# Nanobody variants against NusB

The target is transcription antitermination protein NusB from Pseudomonadota.

Target sequence: MPAQDNSSVRARQGARDLLIKALYQWQLGGHDREELLEQFALEPEYAQIDKRYFRELLAAVIANVTSLDSLITTQADRDVKTVDVIGRAVLLLGLEELNSRPDVPTKVVINEAVELAKRYGAPDCFRFVNAVLDKAAKVIKGRSPSVGGG

Starting nanobody, numbered sequentially along the chain: QLQLVESGGGLVQAGGSLRLSCTASGSTYIMGWFRQGPGKEREFVASISWSGAITYYADSVKGRFTISRDNAKNTLYLQMNSLKSEDTAVYYCAAILASDGYVSFPHWGKGTRVTVSS

A model of the two together, with the target as the first chain:
Amino acid sequence: MPAQDNSSVRARQGARDLLIKALYQWQLGGHDREELLEQFALEPEYAQIDKRYFRELLAAVIANVTSLDSLITTQADRDVKTVDVIGRAVLLLGLEELNSRPDVPTKVVINEAVELAKRYGAPDCFRFVNAVLDKAAKVIKGRSPSVGGG
Amino acid sequence: QLQLVESGGGLVQAGGSLRLSCTASGSTYIMGWFRQGPGKEREFVASISWSGAITYYADSVKGRFTISRDNAKNTLYLQMNSLKSEDTAVYYCAAILASDGYVSFPHWGKGTRVTVSS
């Protein structure tokens, strides 16, 4: 696996951190993508993050929310409406990364999601997030070469 | 059953400040403030995550109101500065427990009245 410098890794971690805050606001406040992009561009942390990663993933999660919610319901074996707002934000981001970022290894996606859940969620949130993303990785195209039909 | 008790409401002149408090009878996860002005629908004001690390504000109060919490006291706060007559409302404390879903605040206080005189 080729080495990445610490500044690139930190910039992506910062983007994920800011994405959770944006997705939290999006769920509770009803702001559209453009309003969120404008607001978060003013945050002090924005200068140090991977800005393209932030913008592209925010747009993709919002555009794909219906399919991402369906994945959560299927892989958690419970209605996504019962998933708390922090858990859903972390899962939406992690699932979108699994779907559309083949350059990010599955283990990295899951580990980063677990850390976000530990930072922002209730104490058991990270266990739920880990379980859902681990199951989803087995059925997402490009992450598992052969997974039996559902 | 979780109980939420607001306090700190009252009469204040425009441009003034008030601090609202809400004491919960037990642990909560997400907490928020809502308000209902005369003849208006109840509207969202602000929310705060359990750790305090994530806050969200309605556009009408950004920069003027600050939400905070003290988990050791099970208490939620709303610092309201630069008050305007349109801030006149009954203010409600609301909470989501970790066992609740993402779609609504199911737990509510009875409210505290704030009147801003012009």
């Amino acid at each position: 696996m080729p080495a990445q410098d610490n500044s690139s890794v930190r910039a992506r971690q910062g983007a994920r951190d800011l994405l959770i805050k944006a997705l939290y606001q999006w769920q509770l406040g009803g702001h559209d993508r453009e309003e969120l992009l404008e607001q978060f561009a003013l945050e002090p942390e924005y200068a140090q993050i991977d800005k393209r990663y932030f913008r592209e993933l925010l747009a993709a999660v919002i555009a794909n929310v219906t399919s991402l919610d369906s994945l959560i319901t299927t892989q958690a074996d419970r209605d996504v409406k019962t998933v708390d707002v922090i858990g859903r934000a972390v899962l939406l981001l992690g699932l979108e990364e699994l779907n559309s970022r083949p350059d990010v290894p599955t283990k990295v996606v899951i580990n980063e999601a677990v850390e976000l859940a530990k930072r922002y969620g209730a104490p058991d949130c990270f266990r739920f997030v880990n379980a859902v993303l681990d199951k989803a990785a087995k059925v997402i195209k490009g992450r598992s070469p052969s997974v039996g039909g559902g | 059953q979780l109980q939420l008790v607001e306090s700190g409401g009252g009469l204040v002149q425009a441009g003034g400040s008030l601090r609202l408090s809400c004491t919960a009878s037990g642990s909560t996860y997400i907490m928020g403030w809502f308000r209902q002005g005369p003849g208006k629908e109840r509207e969202f004001v602000a929310s705060i995550s359990w750790s305090g690390a994530i806050t969200y504000y309605a556009d009408s109060v950004k920069g003027r109101f600050t939400i905070s919490r003290d988990n050791a006291k099970n208490t939620l706060y709303l610092q309201m500065n630069s008050l305007k007559s349109e801030d006149t409302a009954v203010y409600y404390c609301a909470a989501i427990l970790a066992s609740d879903g993402y779609v609504s605040f199911p737990h509510w206080g009875k409210g505290t009245r704030v009147t801003v005189s012009s």

All structures and binding effects described here are computed, not measured.

## 1. Y102F

Y102F leaves the nanobody a weaker predicted binder. In the parent sequence, Y102 rests against target V80, K81, V85 and R88 and forms backbone hydrogen bonds with K81 and V83. Phenylalanine lacks only the hydroxyl, but it cannot be placed reliably, so the contacts do not explain the loss.

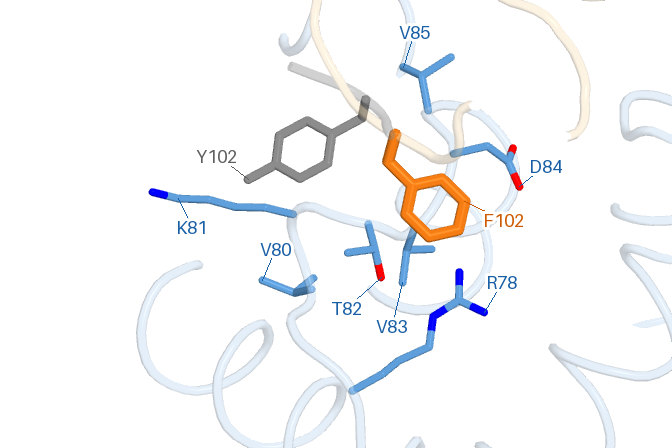
Y102F overlaid on the parent's pose near target V80, K81 and V85, with the old side chain gray, the new one orange and target residues blue. Here and below, any dashes link polar atoms that lie close in one sampled model; the text goes by what most predictions agree on, which may be fewer bonds.

## 2. S51N

For mutant S51N, predicted binding is enhanced. Binder S51 only grazes target R119, whereas asparagine hydrogen-bonds to its backbone, probably because the longer polar side chain can reach it. S51N enters the parent sequence.

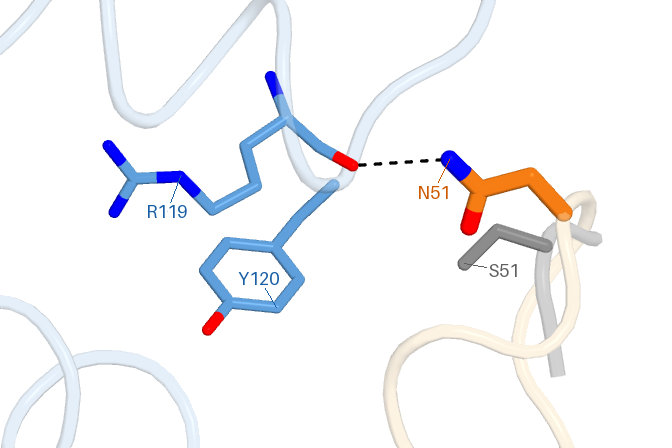
S51N beside target R119 and Y120.

## 3. Y29I

Here Y29I sharply lowers predicted binding. Binder Y29 hydrogen-bonds to target D84 and lies against D84, I86 and A122. The isoleucine's position is uncertain, but its side chain offers neither a hydrogen bond nor a broad ring, which may explain the drop.

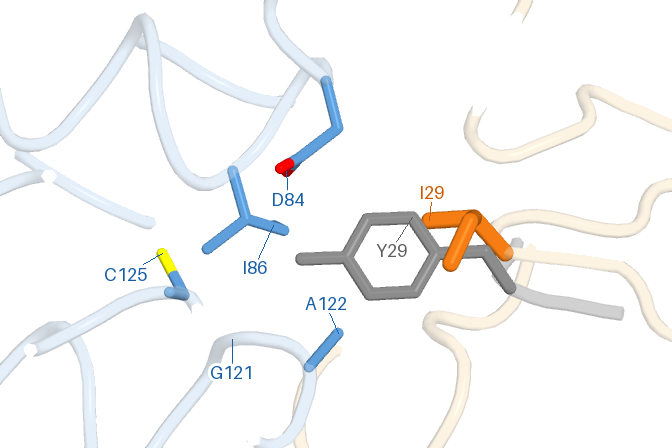
Y29I near target D84, I86 and A122.

## 4. I54M

Computationally, the binder carrying I54M binds better than the parent sequence. Methionine keeps the isoleucine's contacts with target Y24 and Y120 and adds K21. Its longer, flexible chain seems suited to spanning two rings and the hydrocarbon part of a lysine. The mutation is carried forward.

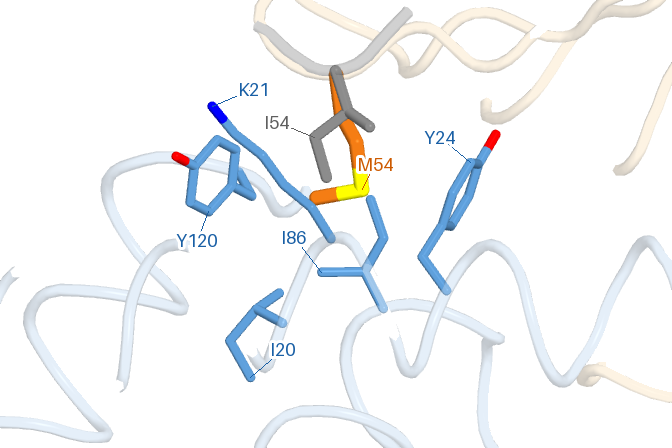
I54M among target K21, Y24 and Y120.

## 5. G101N

The verdict on G101N is greatly reduced predicted binding. Binder G101 skims target residues K81 to V85, while asparagine brushes only K81. Neighboring binder Y102 also loses its contact with target V80 and its backbone hydrogen bond to V83, suggesting that a side chain at 101 unseats the loop.

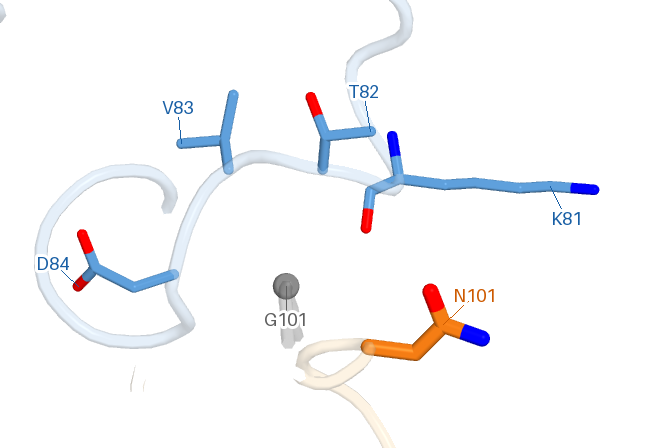
G101N alongside target K81, T82, V83 and D84.

## 6. Y102E

Y102E leaves the nanobody a much weaker binder in the prediction. The tyrosine's packing against target V80, K81, V85 and R88 and its backbone bond to V83 give way to a faint contact with K81. A negative charge apparently cannot replace the ring, even near lysine and arginine.

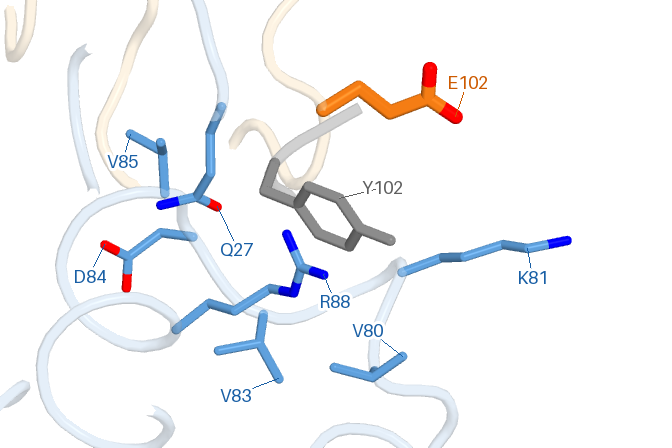
Y102E near target V80, K81, V83, V85 and R88.

## 7. Y29W

For mutant Y29W, computed binding is diminished. Tryptophan still covers target D84, I86 and A122 and adds G121, but the hydrogen bonds to D84 and the A122 backbone disappear. The larger ring does not seem to make up for them.

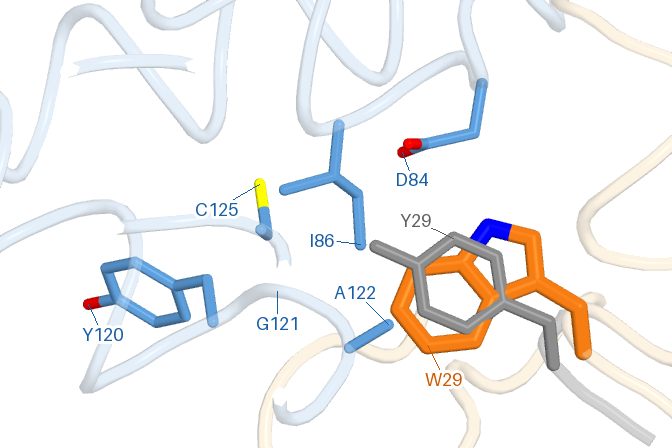
Y29W beside target D84, I86, G121 and A122.

## 8. S49L/V103G

Here S49L/V103G strongly raises predicted binding. Binder S49 only grazes target Y24, I86 and Y120, whereas leucine settles against I86 and Y120, a plausible hydrophobic match. Binder W50 also gains a hydrogen bond to the target Y120 backbone.

Binder V103 has no lasting target contact, and the glycine replacing it lightly meets target Q27 and L28. Neither mutation is tested alone, so the gain belongs to the pair, and both join the parent sequence.

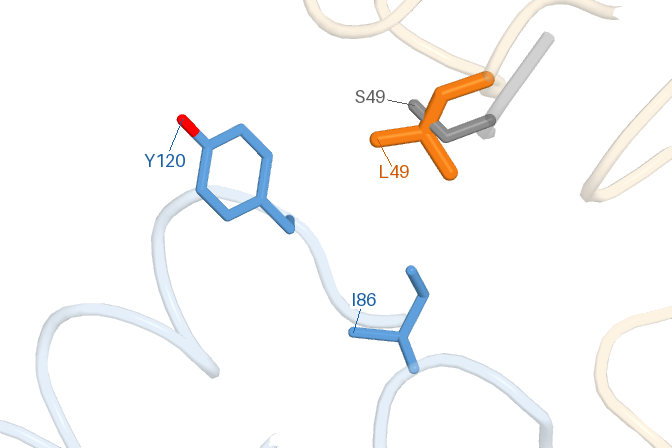
S49L beside target I86 and Y120.

## 9. G101E

Computationally, the binder carrying G101E binds far less well than the parent sequence. Glutamate presses against target K81, where glycine makes only light contact, and binder Y56 gains contacts with target K21 and Y24, including a hydrogen bond to the K21 backbone. However, binder Y102 again loses target V80 and the backbone bond to V83, which probably outweighs these gains.

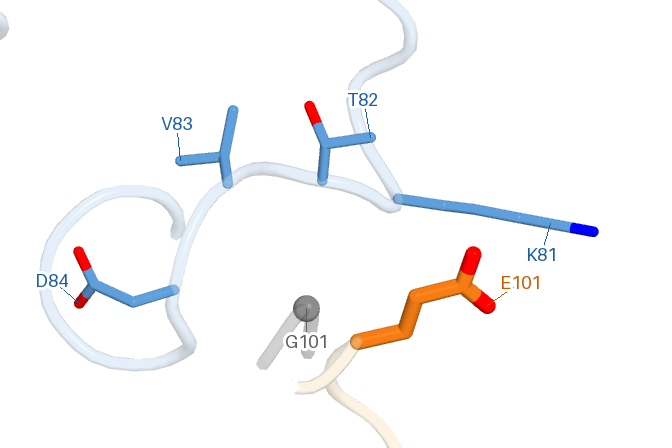
G101E alongside target K81, T82, V83 and D84.

## 10. Y29S

The verdict on Y29S is a large reduction in predicted binding. Tyrosine contacts target D84, I86, G121 and A122, with hydrogen bonds to D84 and the A122 backbone. Serine holds no stable contact, so its hydroxyl presumably falls short without the ring to carry it.

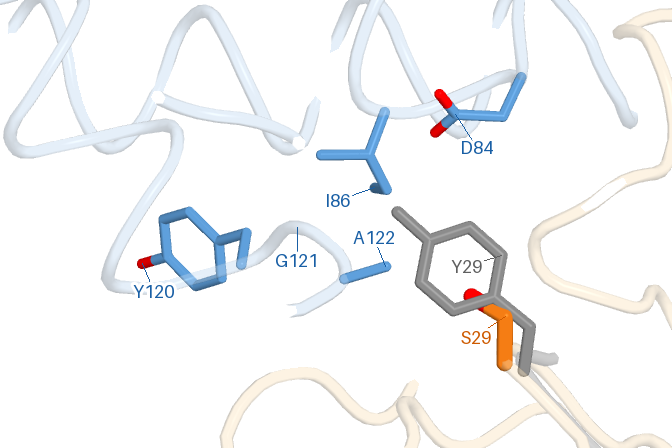
Y29S near target D84, I86, G121 and A122.

## 11. I30M

I30M leaves the nanobody a far weaker predicted binder. Methionine keeps the isoleucine's contact with target Y24 and adds V85, but binder Y29 loses its hydrogen bond to the target A122 backbone. The longer side chain may gain its contact at the cost of disturbing its neighbor.

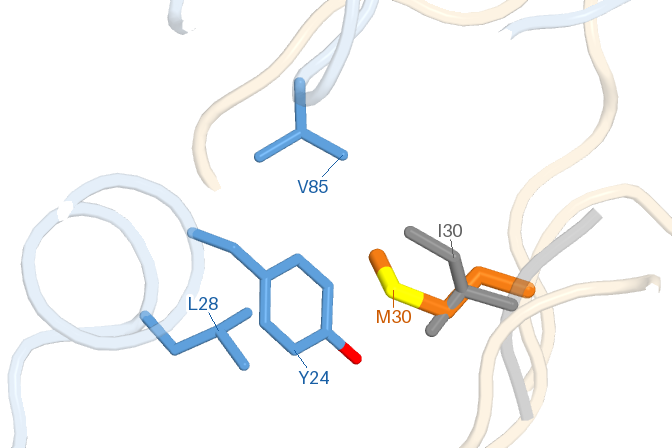
I30M among target Y24, L28 and V85.

## 12. M54V

For mutant M54V, modelled binding is diminished. Both side chains meet target K21, Y24 and Y120, so the contacts alone give no explanation. Since isoleucine also trails methionine, a long, unbranched chain may fit more snugly than a short, branched one.

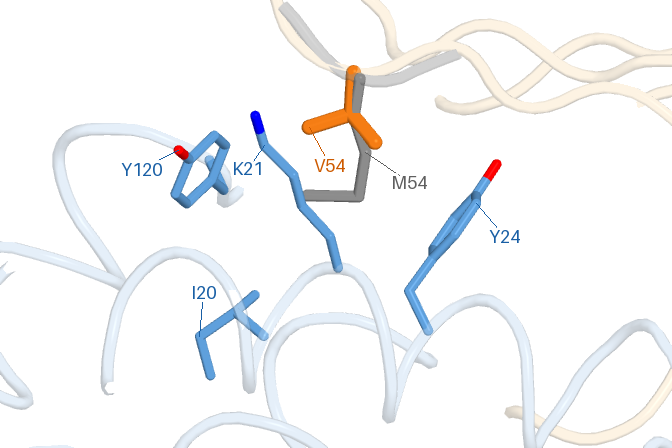
M54V among target K21, Y24 and Y120.

## 13. G101Y

Here G101Y steeply lowers expected binding. Tyrosine leans on target T82, replacing glycine's light contact along K81 to D84. With amide, acidic and aromatic replacements all faring badly, the position probably needs glycine's small size or backbone freedom.

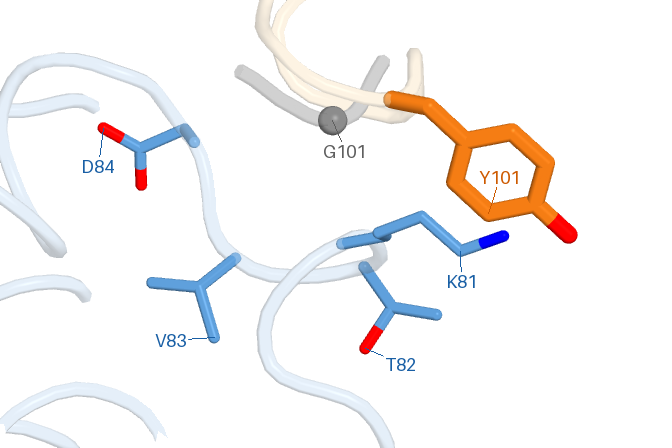
G101Y alongside target K81, T82, V83 and D84.

## 14. Y29L/Y102V

Computationally, the candidate carrying Y29L/Y102V binds less well than the parent sequence. Binder L29 keeps only the packing against target D84, without the tyrosine's hydrogen bonds. Binder V102 forms backbone bonds with target K81 and V83 and still meets R88, but no longer packs against V80, K81 or V85. Binder Y56 gains contact with target Y24. Lost aromatic surface is a likely cause, though the cost cannot be divided between the mutations.

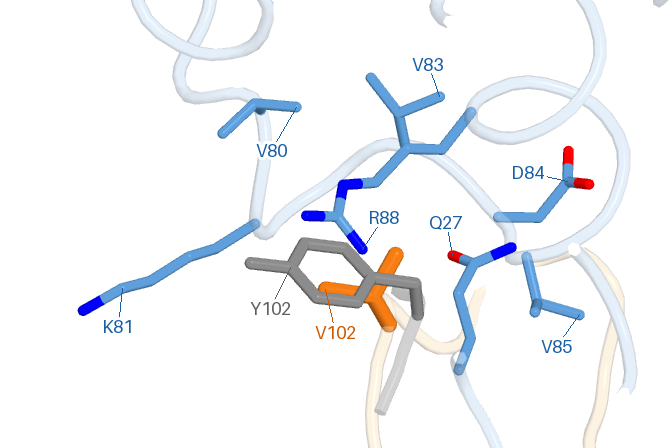
Y102V near target V80, K81, V83, V85 and R88.

## 15. S47L

The verdict on S47L is reduced predicted binding. Binder S47 hydrogen-bonds to target Y24, and leucine exchanges that bond for nonpolar contact with target L28. The small polar side chain appears to be worth more here than the added packing.

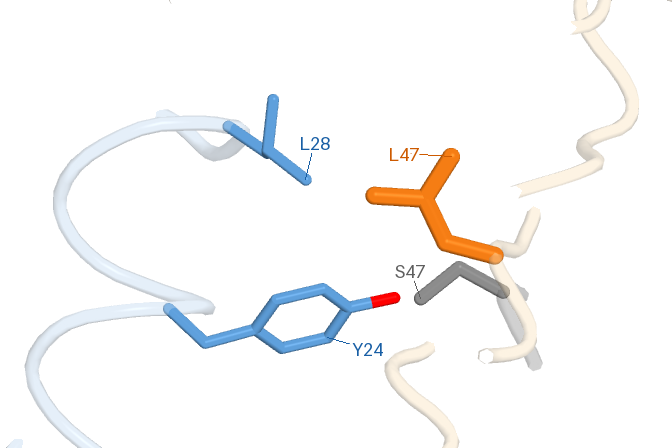
S47L beside target Y24 and L28.

## 16. N51S

N51S leaves the nanobody a weaker binder in the model. Returning to serine turns the hydrogen bond with the target R119 backbone back into a glancing contact. This mirrors candidate 2 and supports the idea that asparagine's reach matters.

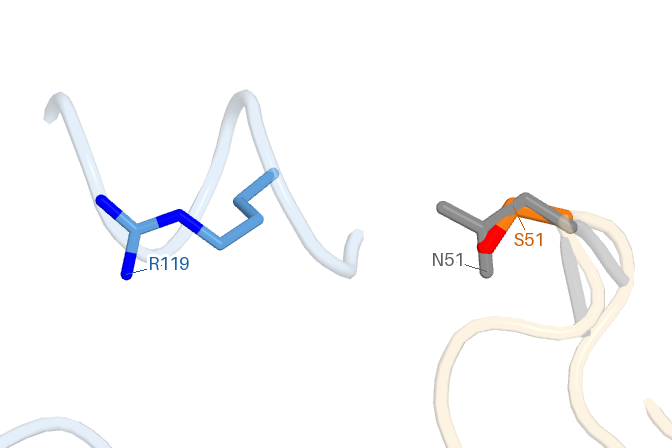
N51S beside target R119.

## 17. A53D/I96L

For mutant A53D/I96L, predicted binding is diminished. Binder A53 sits against target Y120, which aspartate hardly touches, while binder position 96 only grazes target L28 with either side chain. A charge beside the aromatic ring may be unfavorable, but neither mutation is tested separately.

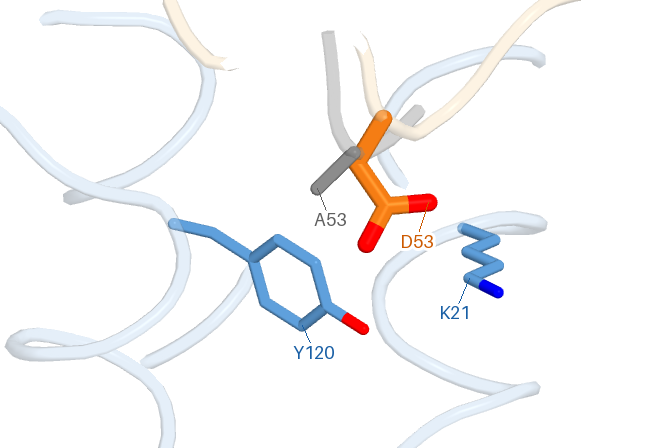
A53D near target K21 and Y120.

## The resulting design

The best design carries S49L/S51N/I54M/V103G and is predicted to bind far better than the starting nanobody, with a confidently modelled interface.

Final sequence: QLQLVESGGGLVQAGGSLRLSCTASGSTYIMGWFRQGPGKEREFVASILWNGAMTYYADSVKGRFTISRDNAKNTLYLQMNSLKSEDTAVYYCAAILASDGYGSFPHWGKGTRVTVSS

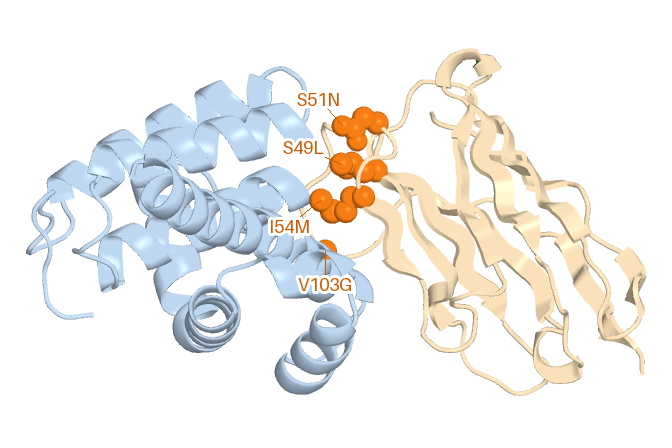
The final complex, with NusB pale blue, the nanobody pale orange and the side chains that differ from the start as orange spheres.

## What NusB wants from a binder

The predictions favor tyrosines at binder positions 29 and 102. Y29 combines ring packing with hydrogen bonds to target D84 and the A122 backbone. Y102 covers target V80, K81, V85 and R88 while its backbone pairs with V83. Their binder neighbors are best left as I30 and G101.

Around target Y24 and Y120, the favored binder residues mix hydrophobic packing with well-placed hydrogen bonds: flexible M54 against both rings, small S47 bonding to target Y24, and N51 reaching the target R119 backbone. Binder L49 with G103, and A53 with I96, are supported only as pairs. The final model also shows binder W50 bonding to the backbone of target Y120 and G121, binder Y56 against target Q25 and H31, binder F105 against target L28, and a salt bridge from binder K62 to target E43, none of them tested by mutation.

The predictions disfavor replacing either key tyrosine, adding a side chain at binder position 101, lengthening 30, shortening 51 or 54, or putting leucine at 47. They also argue against gaining a contact at the expense of an existing hydrogen bond.